A nanobody against endoribonuclease YbeY

The nanobody covered a surface of Candidatus Azambacteria endoribonuclease YbeY made of exposed strands, a neighbouring helix and a long loop, with charged and hydrophobic side chains intermixed. All structures and binding effects described here were computed, not measured.

Target sequence: MKESVIVDVRNFTRRNAYVPAVKRAIAAALLLCGKKGMYEVSVAIVGNAQMRSLKQEWKGESTVTDVLSFPFSDFQEMKGARTQRVAESLGEIVICAPYAERQAKELGISVKDNMITLAAHGAIHLCGIDHEISEREYEKTLAIQKKVLQIVTKRVNI

Starting binder: QVQLQESGGGLVQAGGSLRLSCAASGRTYLIKMVGWFRQAPGKEREFVAAIRFGGGGTYDADSVKGRFAISRDNAKNTVYLQMNSLKPEDTAVYYCAATIGRRVSVKAEEYDYWGQGTQVTVSS

Modelled complex:
Amino acid sequence: MKESVIVDVRNFTRRNAYVPAVKRAIAAALLLCGKKGMYEVSVAIVGNAQMRSLKQEWKGESTVTDVLSFPFSDFQEMKGARTQRVAESLGEIVICAPYAERQAKELGISVKDNMITLAAHGAIHLCGIDHEISEREYEKTLAIQKKVLQIVTKRVNI
Amino acid sequence: QVQLQESGGGLVQAGGSLRLSCAASGRTYLIKMVGWFRQAPGKEREFVAAIRFGGGGTYDADSVKGRFAISRDNAKNTVYLQMNSLKPEDTAVYYCAATIGRRVSVKAEEYDYWGQGTQVTVSS
């Protein structure tokens, strides 16, 4: 199978990160967003305190959330000599594992399924789709997330 | 709080090679970029190379292009600077630095955490 997305996952917790499912979810989401070509996405799996620290540094809020995205487009581009890249970086996704676990329990779904959905959500945001701006983008986000879940869980629909 | 520790410096003949390491510890999930800077006696600190932690981008100063290569090992939270074809003018104290900010920069003042430095001396 041709790999069009390189996904690097770092787990800063002792919890299961469901790495293969997270990688597949991101790849599927990027494809559904129309991202064609060679891309790189970094993922960090963090705990509540780590997420609070990241959110404070990035948004100035000391709250915990399920997922954050740091799009590469939000960074000021450096000037000067740039080393050749094999894949274009889209940015970083941060998932709070304990939050995702509580959220899965509350929703009555598996932790794995919720991790897939959160990874897809982060990837959609890296594509420039911001569901907080419009109802149309919100509906698009939900549709992509549902499709990604079907793809990654290998559910057979007849 | 992020701590950085350089290693791998030393004395080497011109044309030789060294590999510097920068081991990161503490709140490493905050790091967005690691850069190498150097300072020769009587000169200002200058940018050498940098690598993004959130993606595969690397950057190098024109003075070291083609001779130095920056890389990382995320499992070890370590950044490396491979220095080849060393010249006497590469003699300096080499510092690794990290930023937790959203800016990708070659400017030293934009980096939040600094190592103590490691001496590299290139004899002719």

Numbering is sequential along each chain, without an antibody scheme. The binder's CDR1 loop lay along the helix, CDR2 over the strands, and CDR3 between the helix and the long loop.

Trial 1 made F53W/G54I/R102F. The binder's Phe53 and Gly54 had grazed target Arg10 and Ser42, respectively, while its Arg102 had touched Trp58 and Phe75 and formed a salt bridge with Asp74. The replacements were predicted to strengthen binding and were carried forward. Trp53 made a backbone hydrogen bond to target Arg10, and Ile54 made one to Ser42 while covering Asp8, Arg10 and Ala44. Phe102 settled among target Trp58, Phe70, Phe72 and Glu92. Burying more nonpolar surface probably helped, though no replacement was tested alone.

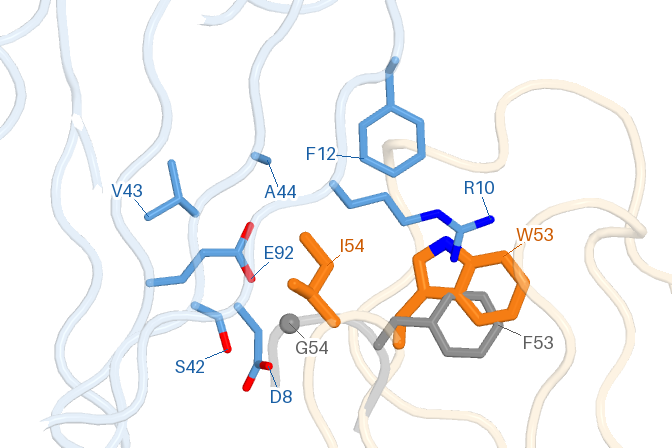
G54I/F53W near target Arg10 and Ser42, with old side chains gray, new ones orange and target residues blue. Each close-up shows one of several predicted models, with close polar atoms joined by dashes; the discussion ignores those that don't recur across predictions.

Trial 2 introduced G56R/G57T. Binder Gly56 had bonded through its backbone to target Glu40, and Gly57 had skimmed Glu40 and Arg85. The predicted effect was positive, making this the running best. Arg56 kept the backbone bond, lay against target Ile6 and formed a salt bridge with Asp8; Thr57 hydrogen-bonded to Glu40 and touched Arg85. The side chains seemingly used surface that glycine could not reach.

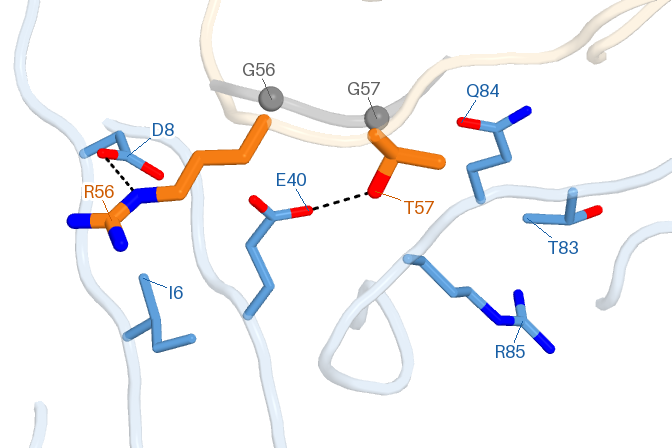
G56R/G57T near target Ile6, Asp8, Glu40 and Arg85.

Trial 3 tested Y29F/I54N. Binder Tyr29 had rested on target Phe12, Gln50 and Leu54 and hydrogen-bonded to Ser53; Ile54 had covered the strands around Ser42. This design was predicted to bind far worse. Phe29 kept the packing without the hydrogen bond, whereas Asn54 kept only its backbone bond. Either loss could have mattered.

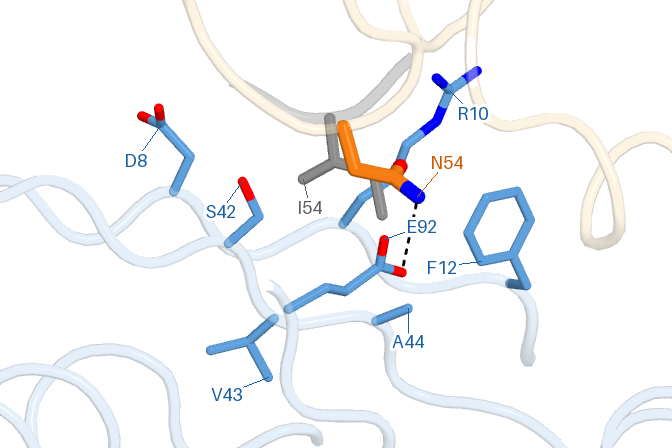
I54N near target Asp8, Arg10, Ser42 and Ala44.

Trial 4 combined R27K/I54T/F102A. Binder Arg27 had brushed target Ser53, Ile54 had lain across the strands, and Phe102 had occupied the aromatic cluster around Trp58. The combination was predicted to weaken binding greatly. Lys27 remained peripheral. Thr54 added hydrogen bonds to target Ser42 and Glu92 but packed only against Arg10, and Ala102 reached only Phe72. The polar gains apparently could not offset the lost packing.

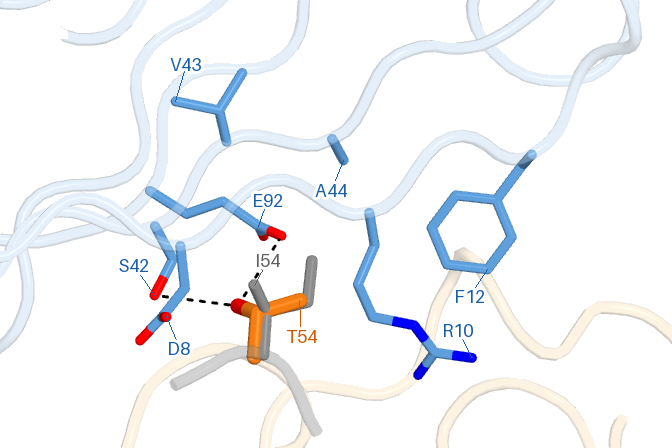
I54T near target Arg10, Ser42 and Glu92.

Trial 5 made W53F/I54S, where binder Trp53 had held target Arg10 and Ile54 had spanned Asp8 and Ala44. The predicted effect was strongly negative. Phe53 still touched Arg10 but lost its backbone bond, Ser54 kept only its own backbone bond, and binder Arg56 lost its salt bridge. Again, a polar residue at position 54 left the strands less covered, a likely cost.

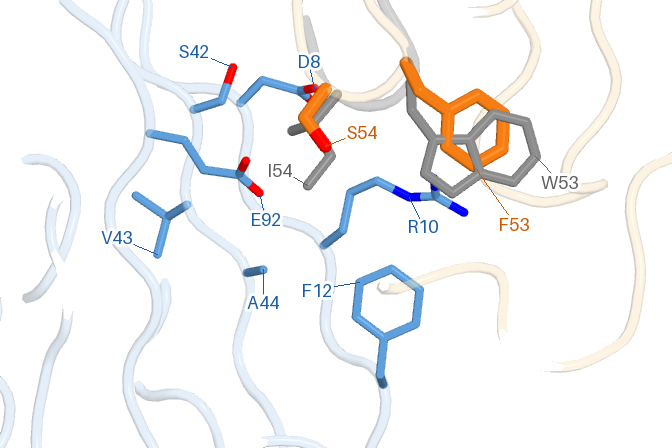
I54S/W53F near target Arg10, Ser42 and Ala44.

Trial 6 tried Y29H/Y59R. Binder Tyr29 had lain along the target helix, and Tyr59 against target Thr83. The pair was predicted to impair binding severely. His29 retained most contacts and Arg59 added target Phe75 and a hydrogen bond to Thr83, but binder Asp60 lost its salt bridge to target Arg82. These modest shifts did not readily explain so large a drop.

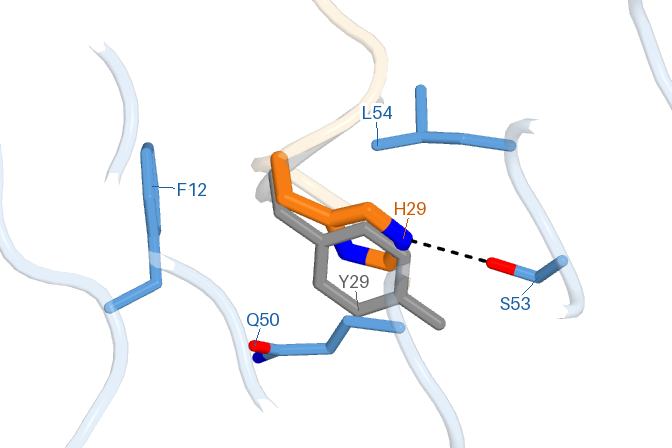
Y29H near target Phe12, Gln50, Ser53 and Leu54.

Trial 7 introduced T28W/I100K at binder positions that had only grazed target Phe12 and Glu57, respectively. It was predicted to diminish binding sharply. Trp28 leaned on Phe12, and Lys100 paired with Glu57 and touched Trp58, yet binder Tyr29 lost its hold on target Leu54 and its bond to Ser53. The new side chains may have displaced an established contact.

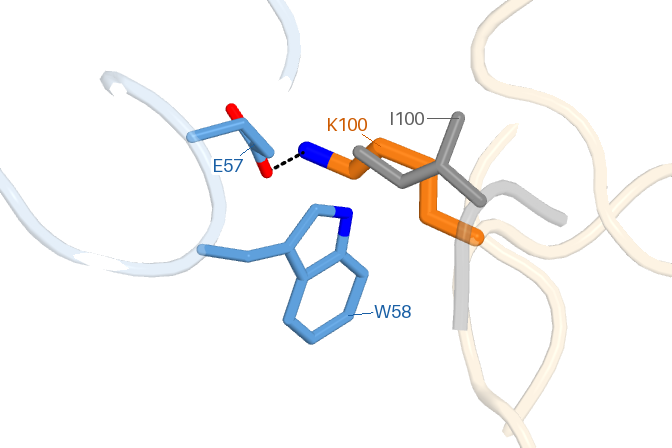
I100K near target Glu57 and Trp58.

Trial 8 tested R56Y/I100Y. Binder Arg56 had engaged target Ile6, Asp8 and Glu40, while Ile100 had skimmed Glu57. Predicted binding was essentially unchanged, and the running best stayed. Tyr56 traded the Asp8 salt bridge for packing and kept the other contacts, and Tyr100 rested on Glu57. Binder Arg72 now paired with target Asp8, possibly compensating.

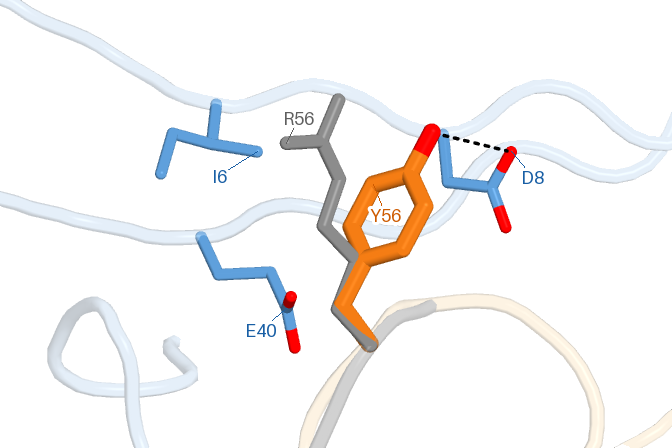
R56Y near target Ile6, Asp8 and Glu40.

Trial 9 made T28M/V104T/V106L. Binder Thr28 had brushed target Phe12; both valines had touched Met78, and Val104 also Phe75. The design was predicted to bind worse. Met28 added nothing, Thr104 lost Met78, and Leu106 gained Phe75. Polarity beside the hydrophobic loop may have hurt, as may binder Tyr29's reduced contact with the helix.

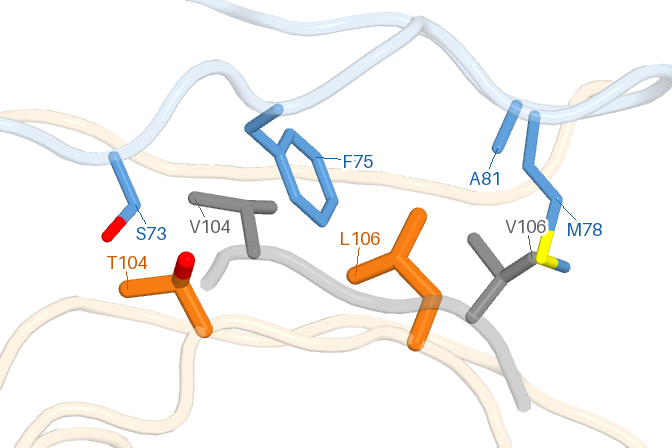
V106L/V104T near target Phe75 and Met78.

Trial 10 tried G55Y/G101F. Binder Gly55 had sat lightly on target Asp8, Glu40 and Ser42, and Gly101 on Trp58. The predicted effect was heavily negative. The complex could not be modelled reliably, so its contacts were unknown. One or both sites may have needed glycine's small size or backbone freedom.

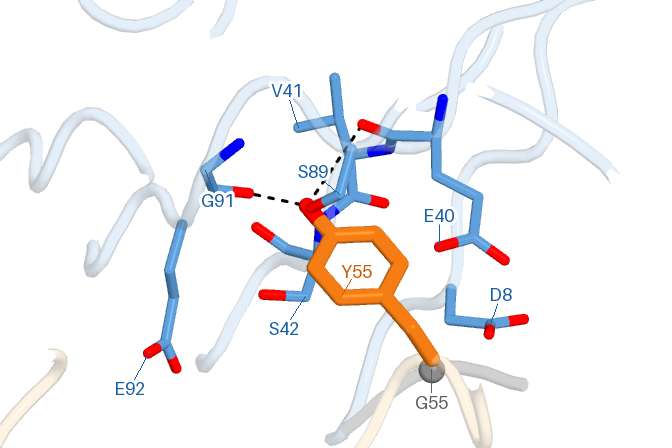
G55Y near target Asp8, Glu40 and Ser42.

Trial 11 introduced Y29E/L30W. Binder Tyr29 had spanned target Phe12 and the helix, and Leu30 had touched Leu54 and Glu57. The pair was predicted to weaken binding. Glu29 retained only target Phe12 and Gln50, and Trp30 met only Ser53. Neither covered the hydrophobic Leu54, a plausible reason for the decline.

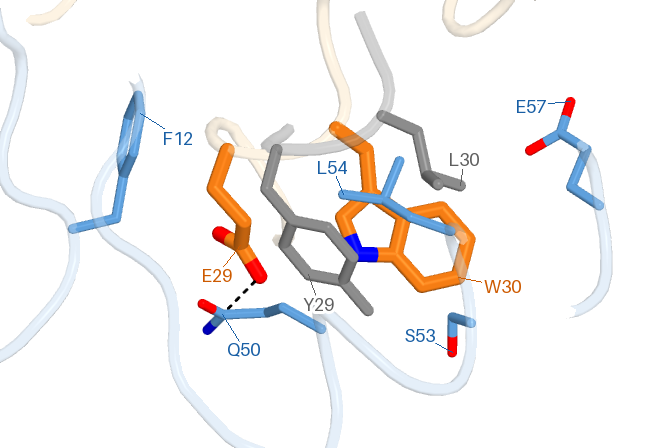
Y29E/L30W near target Phe12, Ser53 and Leu54.

Trial 12 tested R103K/V104P. Binder Arg103 had lacked a stable contact, while Val104 had touched target Phe75 and Met78. The replacements were predicted to improve binding and joined the running best. Pro104 preserved both contacts, and target Phe75 gained packing from binder Lys103 and Phe102 and a hydrogen bond to its backbone from Arg52. Proline may have set CDR3 in a suitable shape, although its effect was not separated from the lysine's.

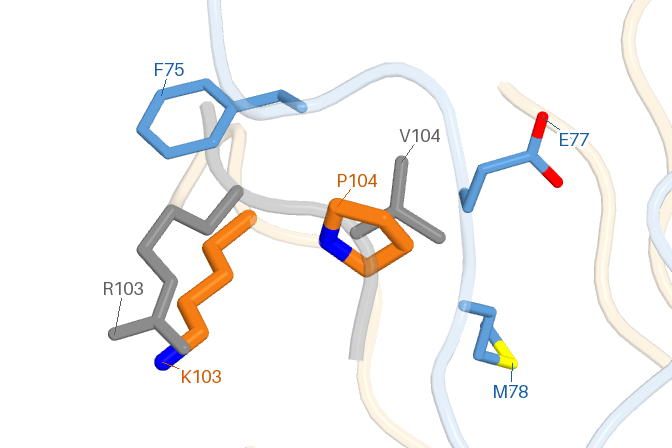
V104P/R103K near target Phe75 and Met78.

Trial 13 made M33I/Y59R. Binder Met33 had grazed target Met78, and Tyr59 had rested on Met78 and Thr83. This design was predicted to bind much worse. Ile33 reached target Phe75, and Arg59 bonded to the backbone of Phe75, Gln76 and Met78. However, binder Phe47 lost target Met78, and binder Arg52 and Asp60 lost their bond to Phe75 and salt bridge to Arg82, respectively. Both Arg59 designs lost that bridge, suggesting that arginine disturbed the loop's fit.

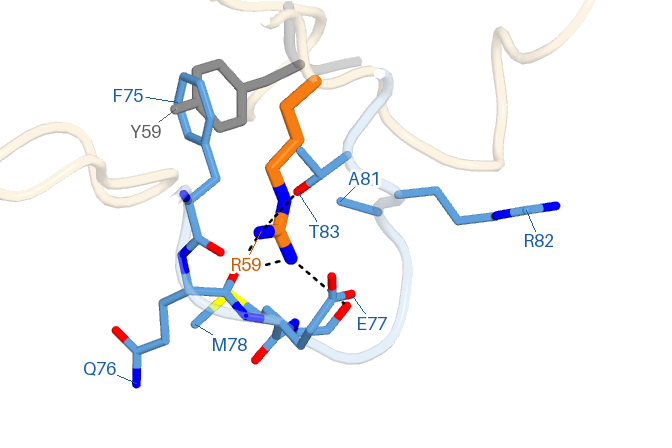
Y59R near target Phe75, Gln76, Met78 and Arg82.

Trial 14 combined Y29F/I54G/F102R, at binder residues that had covered the helix, strands and aromatic cluster, respectively. It was predicted to impair binding greatly. Phe29 packed as before, but Gly54 hardly reached the strands. Arg102 stayed in the cluster and bonded to the backbone of target Pro71, losing Phe75 and Glu92. The two reversions were the likelier causes.

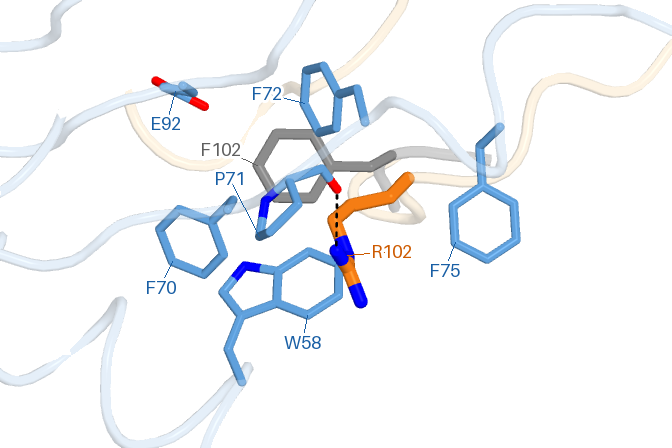
F102R near target Trp58, Phe70, Pro71 and Phe72.

Trial 15 tried K32L/Y111I. Binder Lys32 had touched target Trp58 and formed a salt bridge with Glu92, while Tyr111 had skimmed Met78. A large negative effect was predicted. Neither new residue held a lasting contact, and binder Phe102 lost target Phe72. Leaving Glu92 without its positive partner was probably costly.

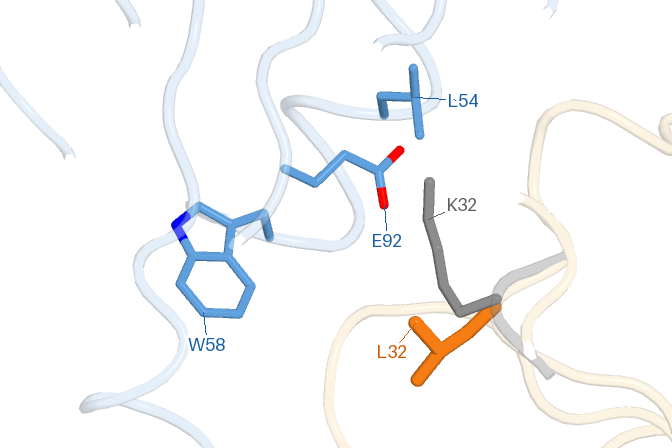
K32L near target Trp58 and Glu92.

Trial 16 introduced T28Y/S105G, where binder Thr28 and Ser105 had brushed target Phe12 and Met78, respectively. The pair was predicted to diminish binding substantially. Tyr28 leaned on Phe12 and Gly105 grazed target Phe75, which lost its interactions with binder Arg52, Phe102 and Lys103. Glycine may have loosened CDR3, though bulk at position 28 could also have contributed.

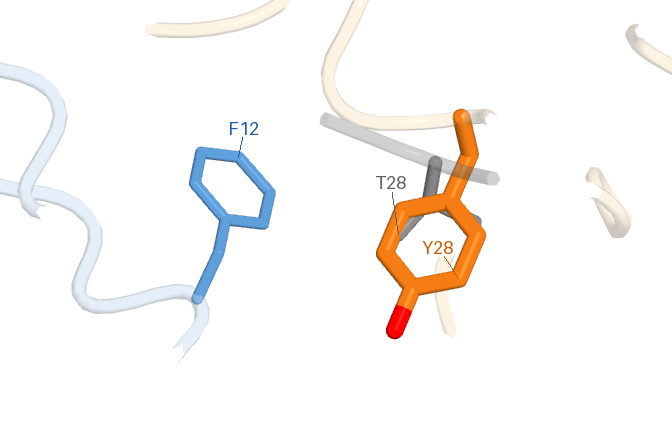
T28Y near target Phe12.

The overall best came from trial 12. It carried F53W/G54I/G56R/G57T/R102F/R103K/V104P and was predicted to bind far better than the start, with a confidently modelled interface.

Final binder: QVQLQESGGGLVQAGGSLRLSCAASGRTYLIKMVGWFRQAPGKEREFVAAIRWIGRTTYDADSVKGRFAISRDNAKNTVYLQMNSLKPEDTAVYYCAATIGFKPSVKAEEYDYWGQGTQVTVSS

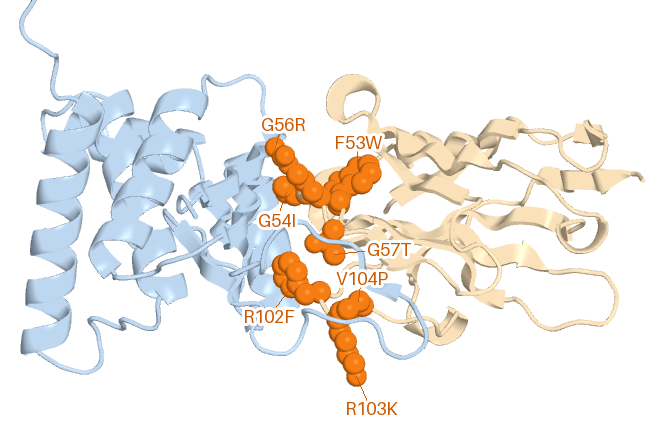
The final complex, with the target pale blue, the binder pale orange and changed side chains as orange spheres.

The predictions favored hydrophobic coverage supported by backbone hydrogen bonds and selected salt bridges, although the grouped replacements left individual contributions uncertain. On the target's strands, they favored binder Trp53 and the branched, nonpolar Ile54, with Thr57 and either arginine or tyrosine at 56. At the aromatic cluster they favored binder Phe102, with Lys32 pairing with target Glu92. Binder Tyr29 suited the helix, while Tyr59, Lys103 and Pro104 suited the loop around target Phe75 and Met78. They disfavored designs with small or polar residues at binder position 54, alanine or arginine at 102, arginine at 59, or added bulk at 28, 55 and 101, and they often penalized new contacts gained at the expense of established ones.